# Redesigning a minibinder for a Haloferax CheW-like protein

The target is a CheW-like domain-containing protein from Haloferax.

Target sequence: MSLTDAPDGALAEPTQVLEFELGEERYCVVLDAVTEIIDRKSARSLPDTPPHVVGAMDYRGATTMLVDTASLLGVGSNPDASRVVVFDAADEDATVFGWLVDEVDRVTEVDPETVDDAPFGDELTRGIVRTDDGLVVWVDPPVDA

Starting binder: NQEEKQKKFYEIMKKFFEKMKELIEKYGLDEEDIDKELDIFFEYFLEEDGDEKEAKQYVRIMKFFLRRFLKKLNQ

Here is the predicted structure of the unmutated complex.
């Protein structure tokens, strides 16, 4: 049983998240999954990539697969975005993913009481976070996509 | 209070989402059709709250989930 299955909401305790933007829409992802936020560098094309992967870049001696996050989430496409949110690999041999985003805003703390369920079941979405500045869509980090 | 207002608006959003799901499935609405319905939804929220900024945010959230729903149907 994971902590995300707790009876009084998705979280038993407040969780830190990284807020980012795709267009005018605000999103967040759990901070623990993020290793770094970097500026996009030159990317090389790769053959036979998974959907939404636009290429790869070398970062600190490792290959980071660049994902068009707007395309992944089905809300548009911006393969030329200048910010990359780099995620932890699932294990030593797993692919490292970097999400291309338009802006990275801030790290905030999400209280479980401020999270509403998504209007329909969606494997990529944790819920909707109510903040003083408006609503933020909380998405799951990449595991192997 | 503010928390009660947000919960009320979330329930309104859920009702419109369910209506939109039904219309998409029954009539095969595309993104342009959804945008037109979201304009109606925007006006409804504005009338209930009077806050244009908040109404726009709820419309953006609704659009996000409806586009994902439409994408899932087209797989």
């Amino acid at each position: 049983m994971s902590l995300t299955d707790a009876p009084d909401g998705a979280l038993a305790e407040p969780t830190q998240v990284l807020e980012f933007e795709l267009g005018e829409e605000r999103y967040c992802v759990v901070l623990d999954a993020v290793t770094e936020i970097i500026d996009r560098k030159s990317a090389r094309s790769l053959p036979d990539t998974p959907p939404h992967v636009v290429g790869a870049m070398d970062y600190r001696g490792a290959t980071t697969m660049l994902v068009d996050t707007a395309s992944l989430l089905g809300v548009g496409s911006n393969p030329d975005a200048s910010r990359v949110v780099v995620f932890d690999a699932a294990d030593e041999d797993a692919t490292v993913f970097g999400w291309l985003v338009d802006e990275v805003d801030r790290v905030t703390e999400v209280d479980p009481e401020t999270v509403d369920d998504a209007p329909f079941g969606d494997e990529l979405t944790r819920g909707i976070v109510r903040t003083d500045d408006g609503l933020v869509v909380w998405v799951d980090p990449p595991v192997d996509a | 209070n503010q928390e009660e207002k947000q919960k009320k608006f979330y329930e309104i959003m859920k009702k419109f989402f369910e209506k939109m799901k039904e219309l998409i499935e029954k009539y095969g609405l595309d993104e342009e059709d959804i945008d037109k319905e979201l304009d109606i939804f925007f006006e409804y929220f504005l009338e209930e709250d009077g806050d244009e900024k908040e109404a726009k945010q709820y419309v953006r959230i609704m659009k996000f989930f409806l586009r994902r729903f439409l994408k899932k149907l087209n797989q």

All structures and binding changes described here are computational predictions, not experimental observations.

## Helices 1 and 3 against the target

The first design, Arg67→Lys/Arg68→Tyr in binder helix 3, ranks worse than the starting binder, which remains the parent, the best design so far. Arg67 only grazes target Gly74, but Arg68 hydrogen-bonds to the target's Leu73 backbone, lies against Phe120 and Leu124, and forms a salt bridge with Asp122. Tyrosine cannot supply that charge, a plausible cause, although the new complex cannot be modelled reliably.

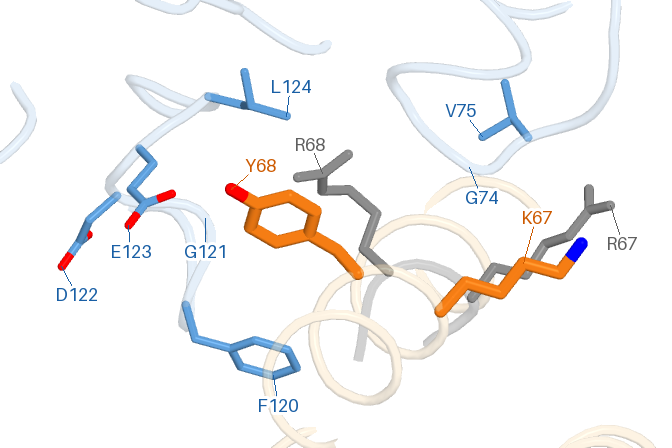
Arg67→Lys/Arg68→Tyr near target Gly74, Phe120 and Asp122, with old side chains gray, new ones orange and target residues blue. Here and below, any dashes link polar atoms that lie close in one sampled model; the text follows the consensus of the predictions, so the two can differ.

Tyr58→Met/Ile61→Tyr, also in helix 3, gives a poorer predicted binder. Both original residues rest on target Leu135. A ring at 61 may crowd that surface, but the design has no dependable placement and neither swap is tested alone.

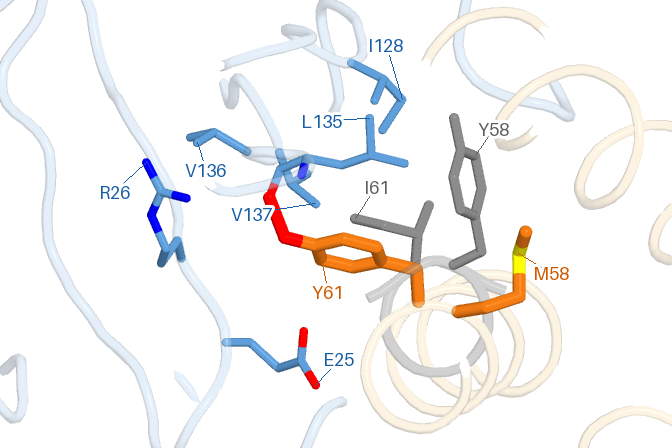
Tyr58→Met/Ile61→Tyr beside target Ile128, Leu135 and Val137.

Lys14→Met, in helix 1, is predicted to stabilize the complex and is carried forward. The lysine has no consistent partner, whereas methionine settles against target Pro119. An uncharged, flexible side chain probably makes a better cover for the nonpolar proline ring.

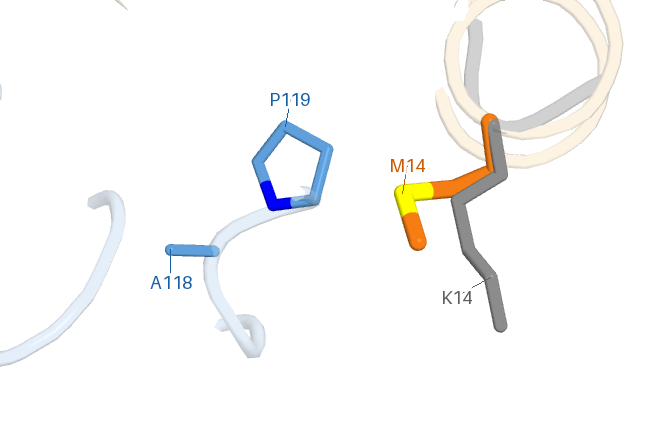
Lys14→Met beside target Ala118 and Pro119.

Ile61→Pro ranks worse than this new parent. The isoleucine that meets target Leu135 is gone, and the binder's position becomes uncertain. Proline lacks a backbone amide hydrogen, so it may disturb helix 3 as well as the contact.

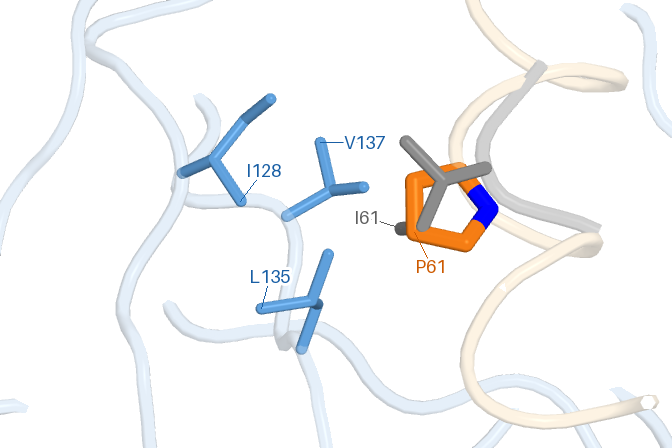
Ile61→Pro with target Ile128, Leu135 and Val137.

## Along the target's Asp116–Phe120 loop

Met13→Asp/Phe69→Gln is predicted to weaken binding greatly. In the parent, Met13 brushes target Ile128 and Phe69 leans on target Phe120. No reliable complex emerges, but polar groups beside these greasy residues would be costly to strip of water, and either swap could be responsible.

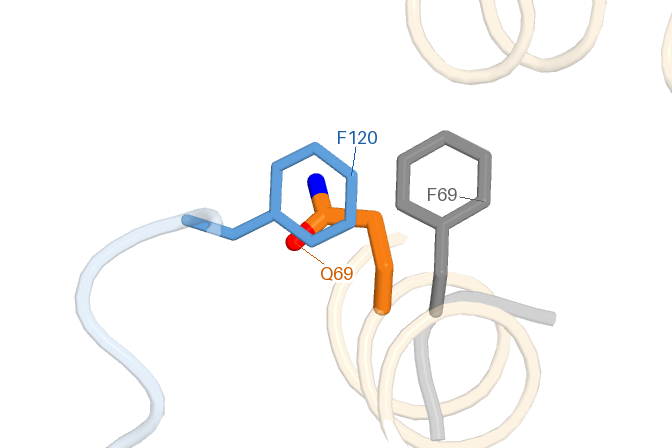
Phe69→Gln beside target Phe120.

Phe65→Pro ranks far worse. The binder's ring spans target Ala118, Pro119, Phe120, Thr125 and Ile128, and the proline design finds no convincing fit. It likely suffers both from losing that broad contact and from a distorted helix.

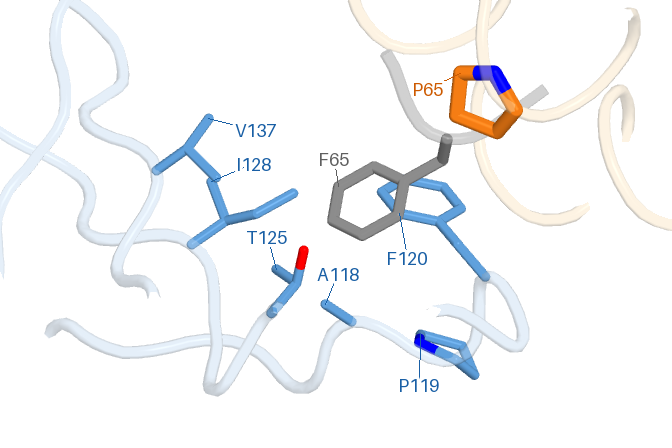
Phe65→Pro among target Ala118, Pro119, Phe120, Thr125 and Ile128.

Tyr10→His/Lys71→Met is a better predicted binder and becomes the parent. Histidine preserves the tyrosine's contact with target Asp116 and its hydrogen bond to the Asp117 backbone. Lys71 skims target Ser71 and Gly74, and methionine adds equally light contacts with His52, Leu72 and Leu73. Binder Met13 also gains target Pro119, and binder Met14 gains Ala118, while binder Arg68 loses some packing against Asp122. The benefit cannot be assigned to either swap.

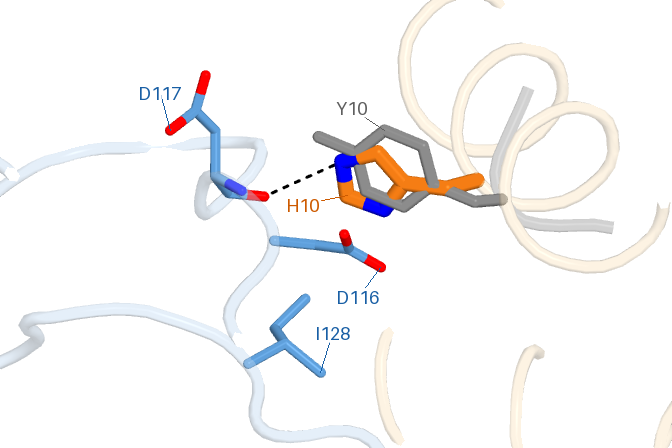
Tyr10→His with target Asp116, Asp117 and Ile128.

## Helix 3 between target Val75 and Phe120

Glu3→Arg/Phe64→Val is inferior to the parent by the score. Binder position 3 has no lasting target contact either way. Phe64 covers target Tyr27, Val75, Thr125 and Val137, of which valine reaches only Val75. Binder Arg68 also trades its hydrogen bond to the target's Leu72 backbone for one to Thr125. An underfilled hydrophobic patch seems the likeliest explanation.

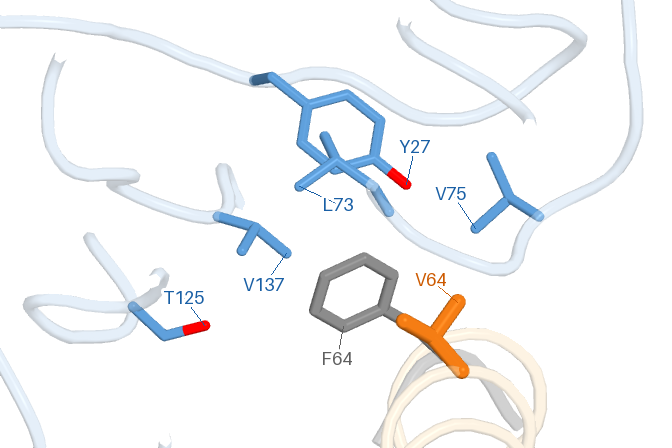
Phe64→Val among target Tyr27, Val75, Thr125 and Val137.

Met14→Lys/Phe64→His is predicted to destabilize the complex severely. It removes the helpful methionine from target Ala118 and Pro119 and offers the Tyr27 and Val75 patch a smaller, more polar ring. Both probably cost something, although the new contacts are too uncertain to read.

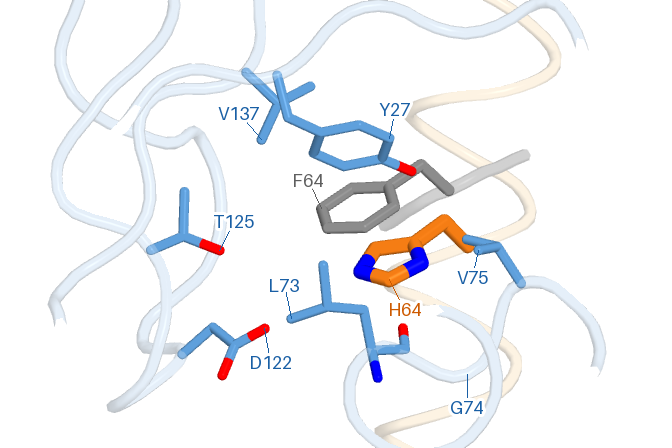
Phe64→His near target Tyr27, Leu73, Val75 and Val137.

Arg68→Lys, on its own, makes a much poorer predicted binder. Lysine keeps the salt bridge to target Asp122, the contact with Phe120 and the hydrogen bond to the Leu73 backbone. It loses the bond to Leu72 and the packing against Leu73 and Leu124. Nearby, binder Phe64 lets go of target Thr125, and binder Lys72 loses a salt bridge to Glu123. Charge alone appears insufficient: arginine's broad guanidinium group can bridge more acceptors than lysine manages here.

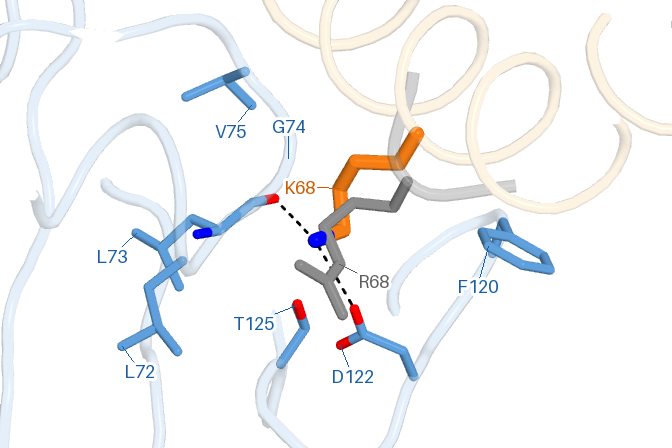
Arg68→Lys with target Leu72, Leu73, Phe120 and Asp122.

Phe65→Lys/Phe69→Tyr ranks far worse. It puts a charge where Phe65 covers target Ala118, Pro119, Thr125 and Ile128, and adds a hydroxyl to the ring facing Phe120. Burying lysine is the more obvious suspect, but there is no trustworthy structure to check this against.

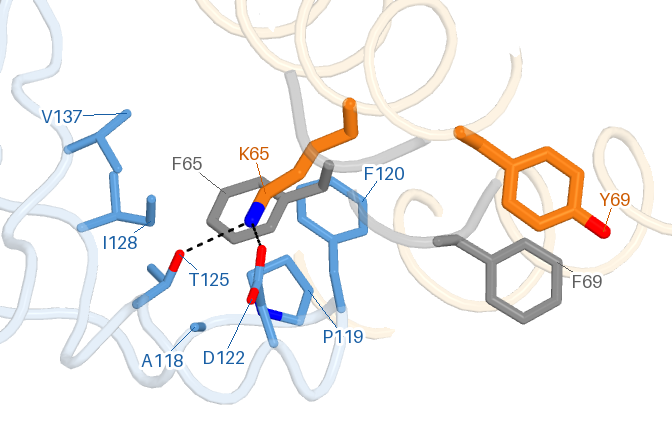
Phe65→Lys/Phe69→Tyr near target Pro119, Phe120, Thr125 and Ile128.

## The target's Ile128–Val137 strands and adjoining loops

Gln6→Phe/Lys53→His is superior by the score, and both swaps are kept. Phenylalanine lies against target Arg130 as glutamine does, perhaps adding a cation–π attraction. His53 just reaches target Asp133, where lysine has no regular partner. Either could account for the gain.

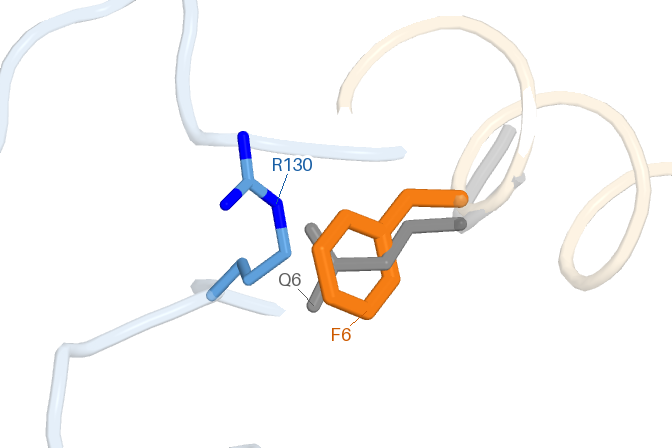
Gln6→Phe beside target Arg130.

Phe64→Tyr/Arg68→Met is predicted to weaken binding sharply. Tyrosine still covers target Tyr27, Val75 and Val137, adds Leu73 and hydrogen-bonds to Thr125. Methionine retains only target Phe120, giving up the backbone bonds and the Asp122 salt bridge. Binder Gln57 also loses its bond to the target's Leu135 backbone. Given the lysine result, the missing arginine probably dominates, leaving tyrosine's own effect unknown.

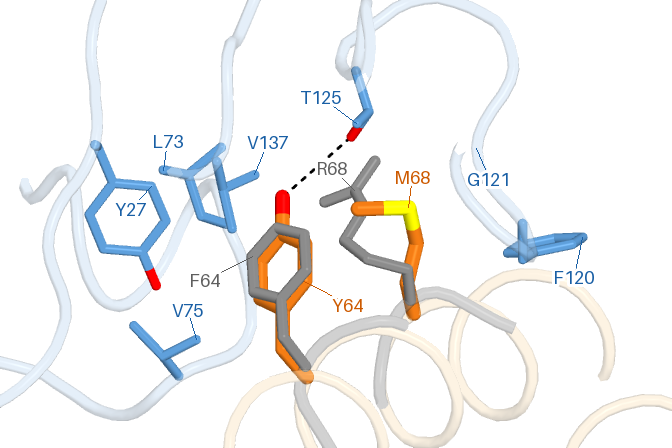
Phe64→Tyr/Arg68→Met with target Tyr27, Leu73, Phe120 and Thr125.

Met13→Phe/Ile61→Val ranks better and takes over as parent. Phe13 meets the same target residues as methionine, Pro119 and Ile128, with a more rigid surface. Val61 keeps target Ile128 and Leu135 and, although smaller, adds Val137. The helix may sit more snugly, but the two contributions are not separated.

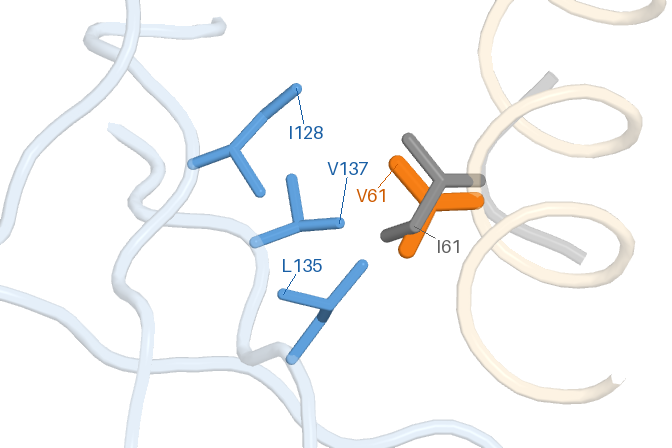
Ile61→Val against target Ile128, Leu135 and Val137.

Tyr58→Val is far inferior by the score. Valine still touches target Leu135, so the local contacts do not explain so large a drop. Farther away, binder His10 loses its packing and backbone hydrogen bond with target Asp117, while binder Met71 gains Gly74. The large side chain may help set how the whole binder sits.

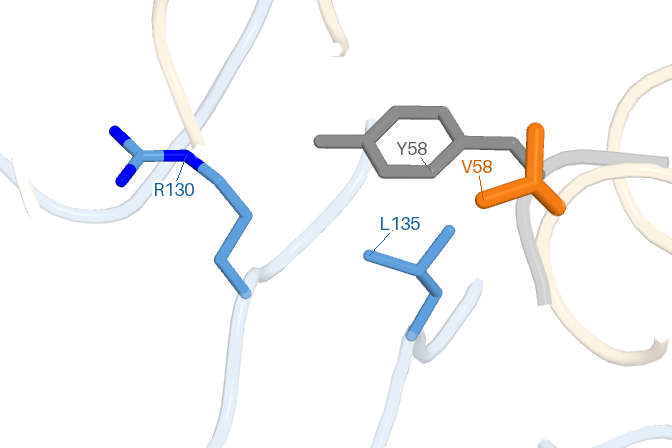
Tyr58→Val near target Arg130 and Leu135.

Phe17→Tyr/Arg68→Phe yields a much poorer predicted binder. Either ring at binder position 17 rests on target Pro119 and Phe120. Phe68 keeps target Phe120 and Leu124 but makes none of arginine's polar bonds, the likely cause of the loss. A new contact between binder Phe64 and target Leu73 apparently does not compensate.

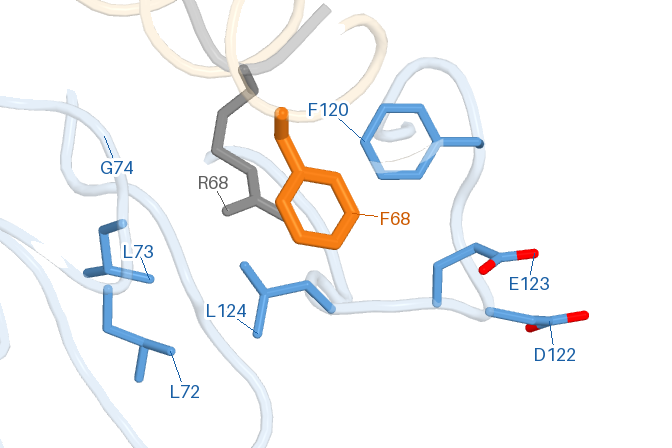
Arg68→Phe among target Leu72, Leu73, Phe120, Asp122 and Leu124.

Gln57→Glu/Val59→Thr is predicted to strengthen binding and is retained. Glutamate reproduces glutamine's contacts with target Gly134 and Leu135, including the hydrogen bond to the Leu135 backbone, and binder position 59 has no steady partner before or after. The contacts leave this improvement unexplained.

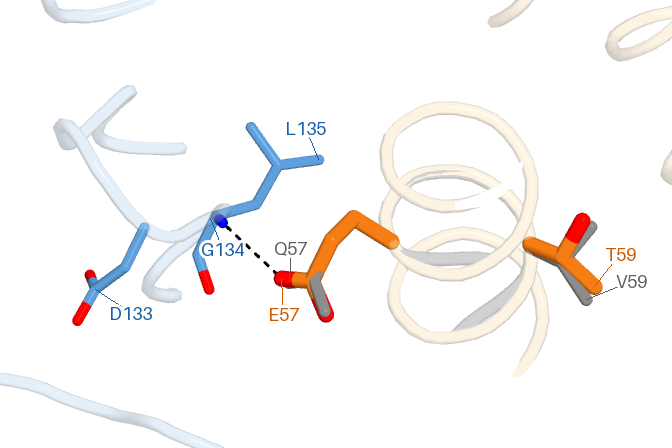
Gln57→Glu/Val59→Thr with target Asp133, Gly134 and Leu135.

## The whole interface

That last design is the best overall, ranking far better than the start, with a confidently predicted interface. It carries Gln6→Phe/Tyr10→His/Met13→Phe/Lys14→Met in helix 1 and Lys53→His/Gln57→Glu/Val59→Thr/Ile61→Val/Lys71→Met in helix 3.

Final binder: NQEEKFKKFHEIFMKFFEKMKELIEKYGLDEEDIDKELDIFFEYFLEEDGDEHEAKEYTRVMKFFLRRFLMKLNQ

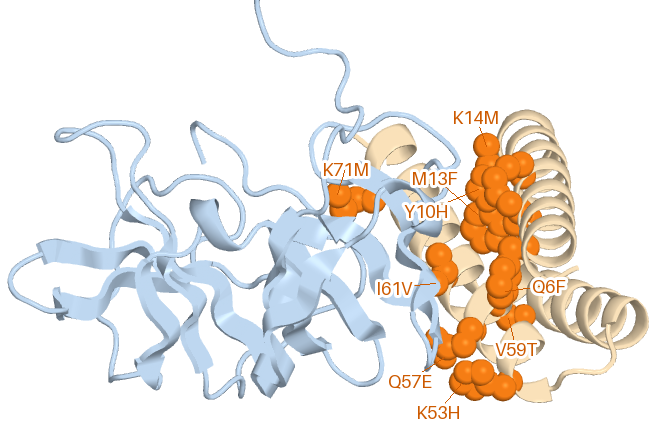
The final complex, with the target pale blue, the binder pale orange and side chains that differ from the start shown as orange spheres.

The predictions favor a broad hydrophobic face with a few well-placed polar groups. Binder Phe13, Met14, Phe17, Phe65 and Phe69 surround the target's Pro119–Phe120 loop. A large nonpolar ring at binder position 64 suits target Tyr27, Val75 and Val137, while tyrosine at 58 and a compact aliphatic residue at 61 suit target Leu135. The clearest polar preference is arginine at 68, linking the target's Leu72 and Leu73 backbone to Asp122. Around the edge, binder Phe6 meets target Arg130, and His10, His53 and Glu57 hydrogen-bond to the target's backbone, though none of these four is tested alone.

The predictions disfavor proline within helix 3, valine at 58 and every replacement tried for Arg68, even lysine. With less certainty, because the swaps come in pairs, they also argue against shrinking Phe64, enlarging position 61, or putting charged or strongly polar side chains into the hydrophobic face.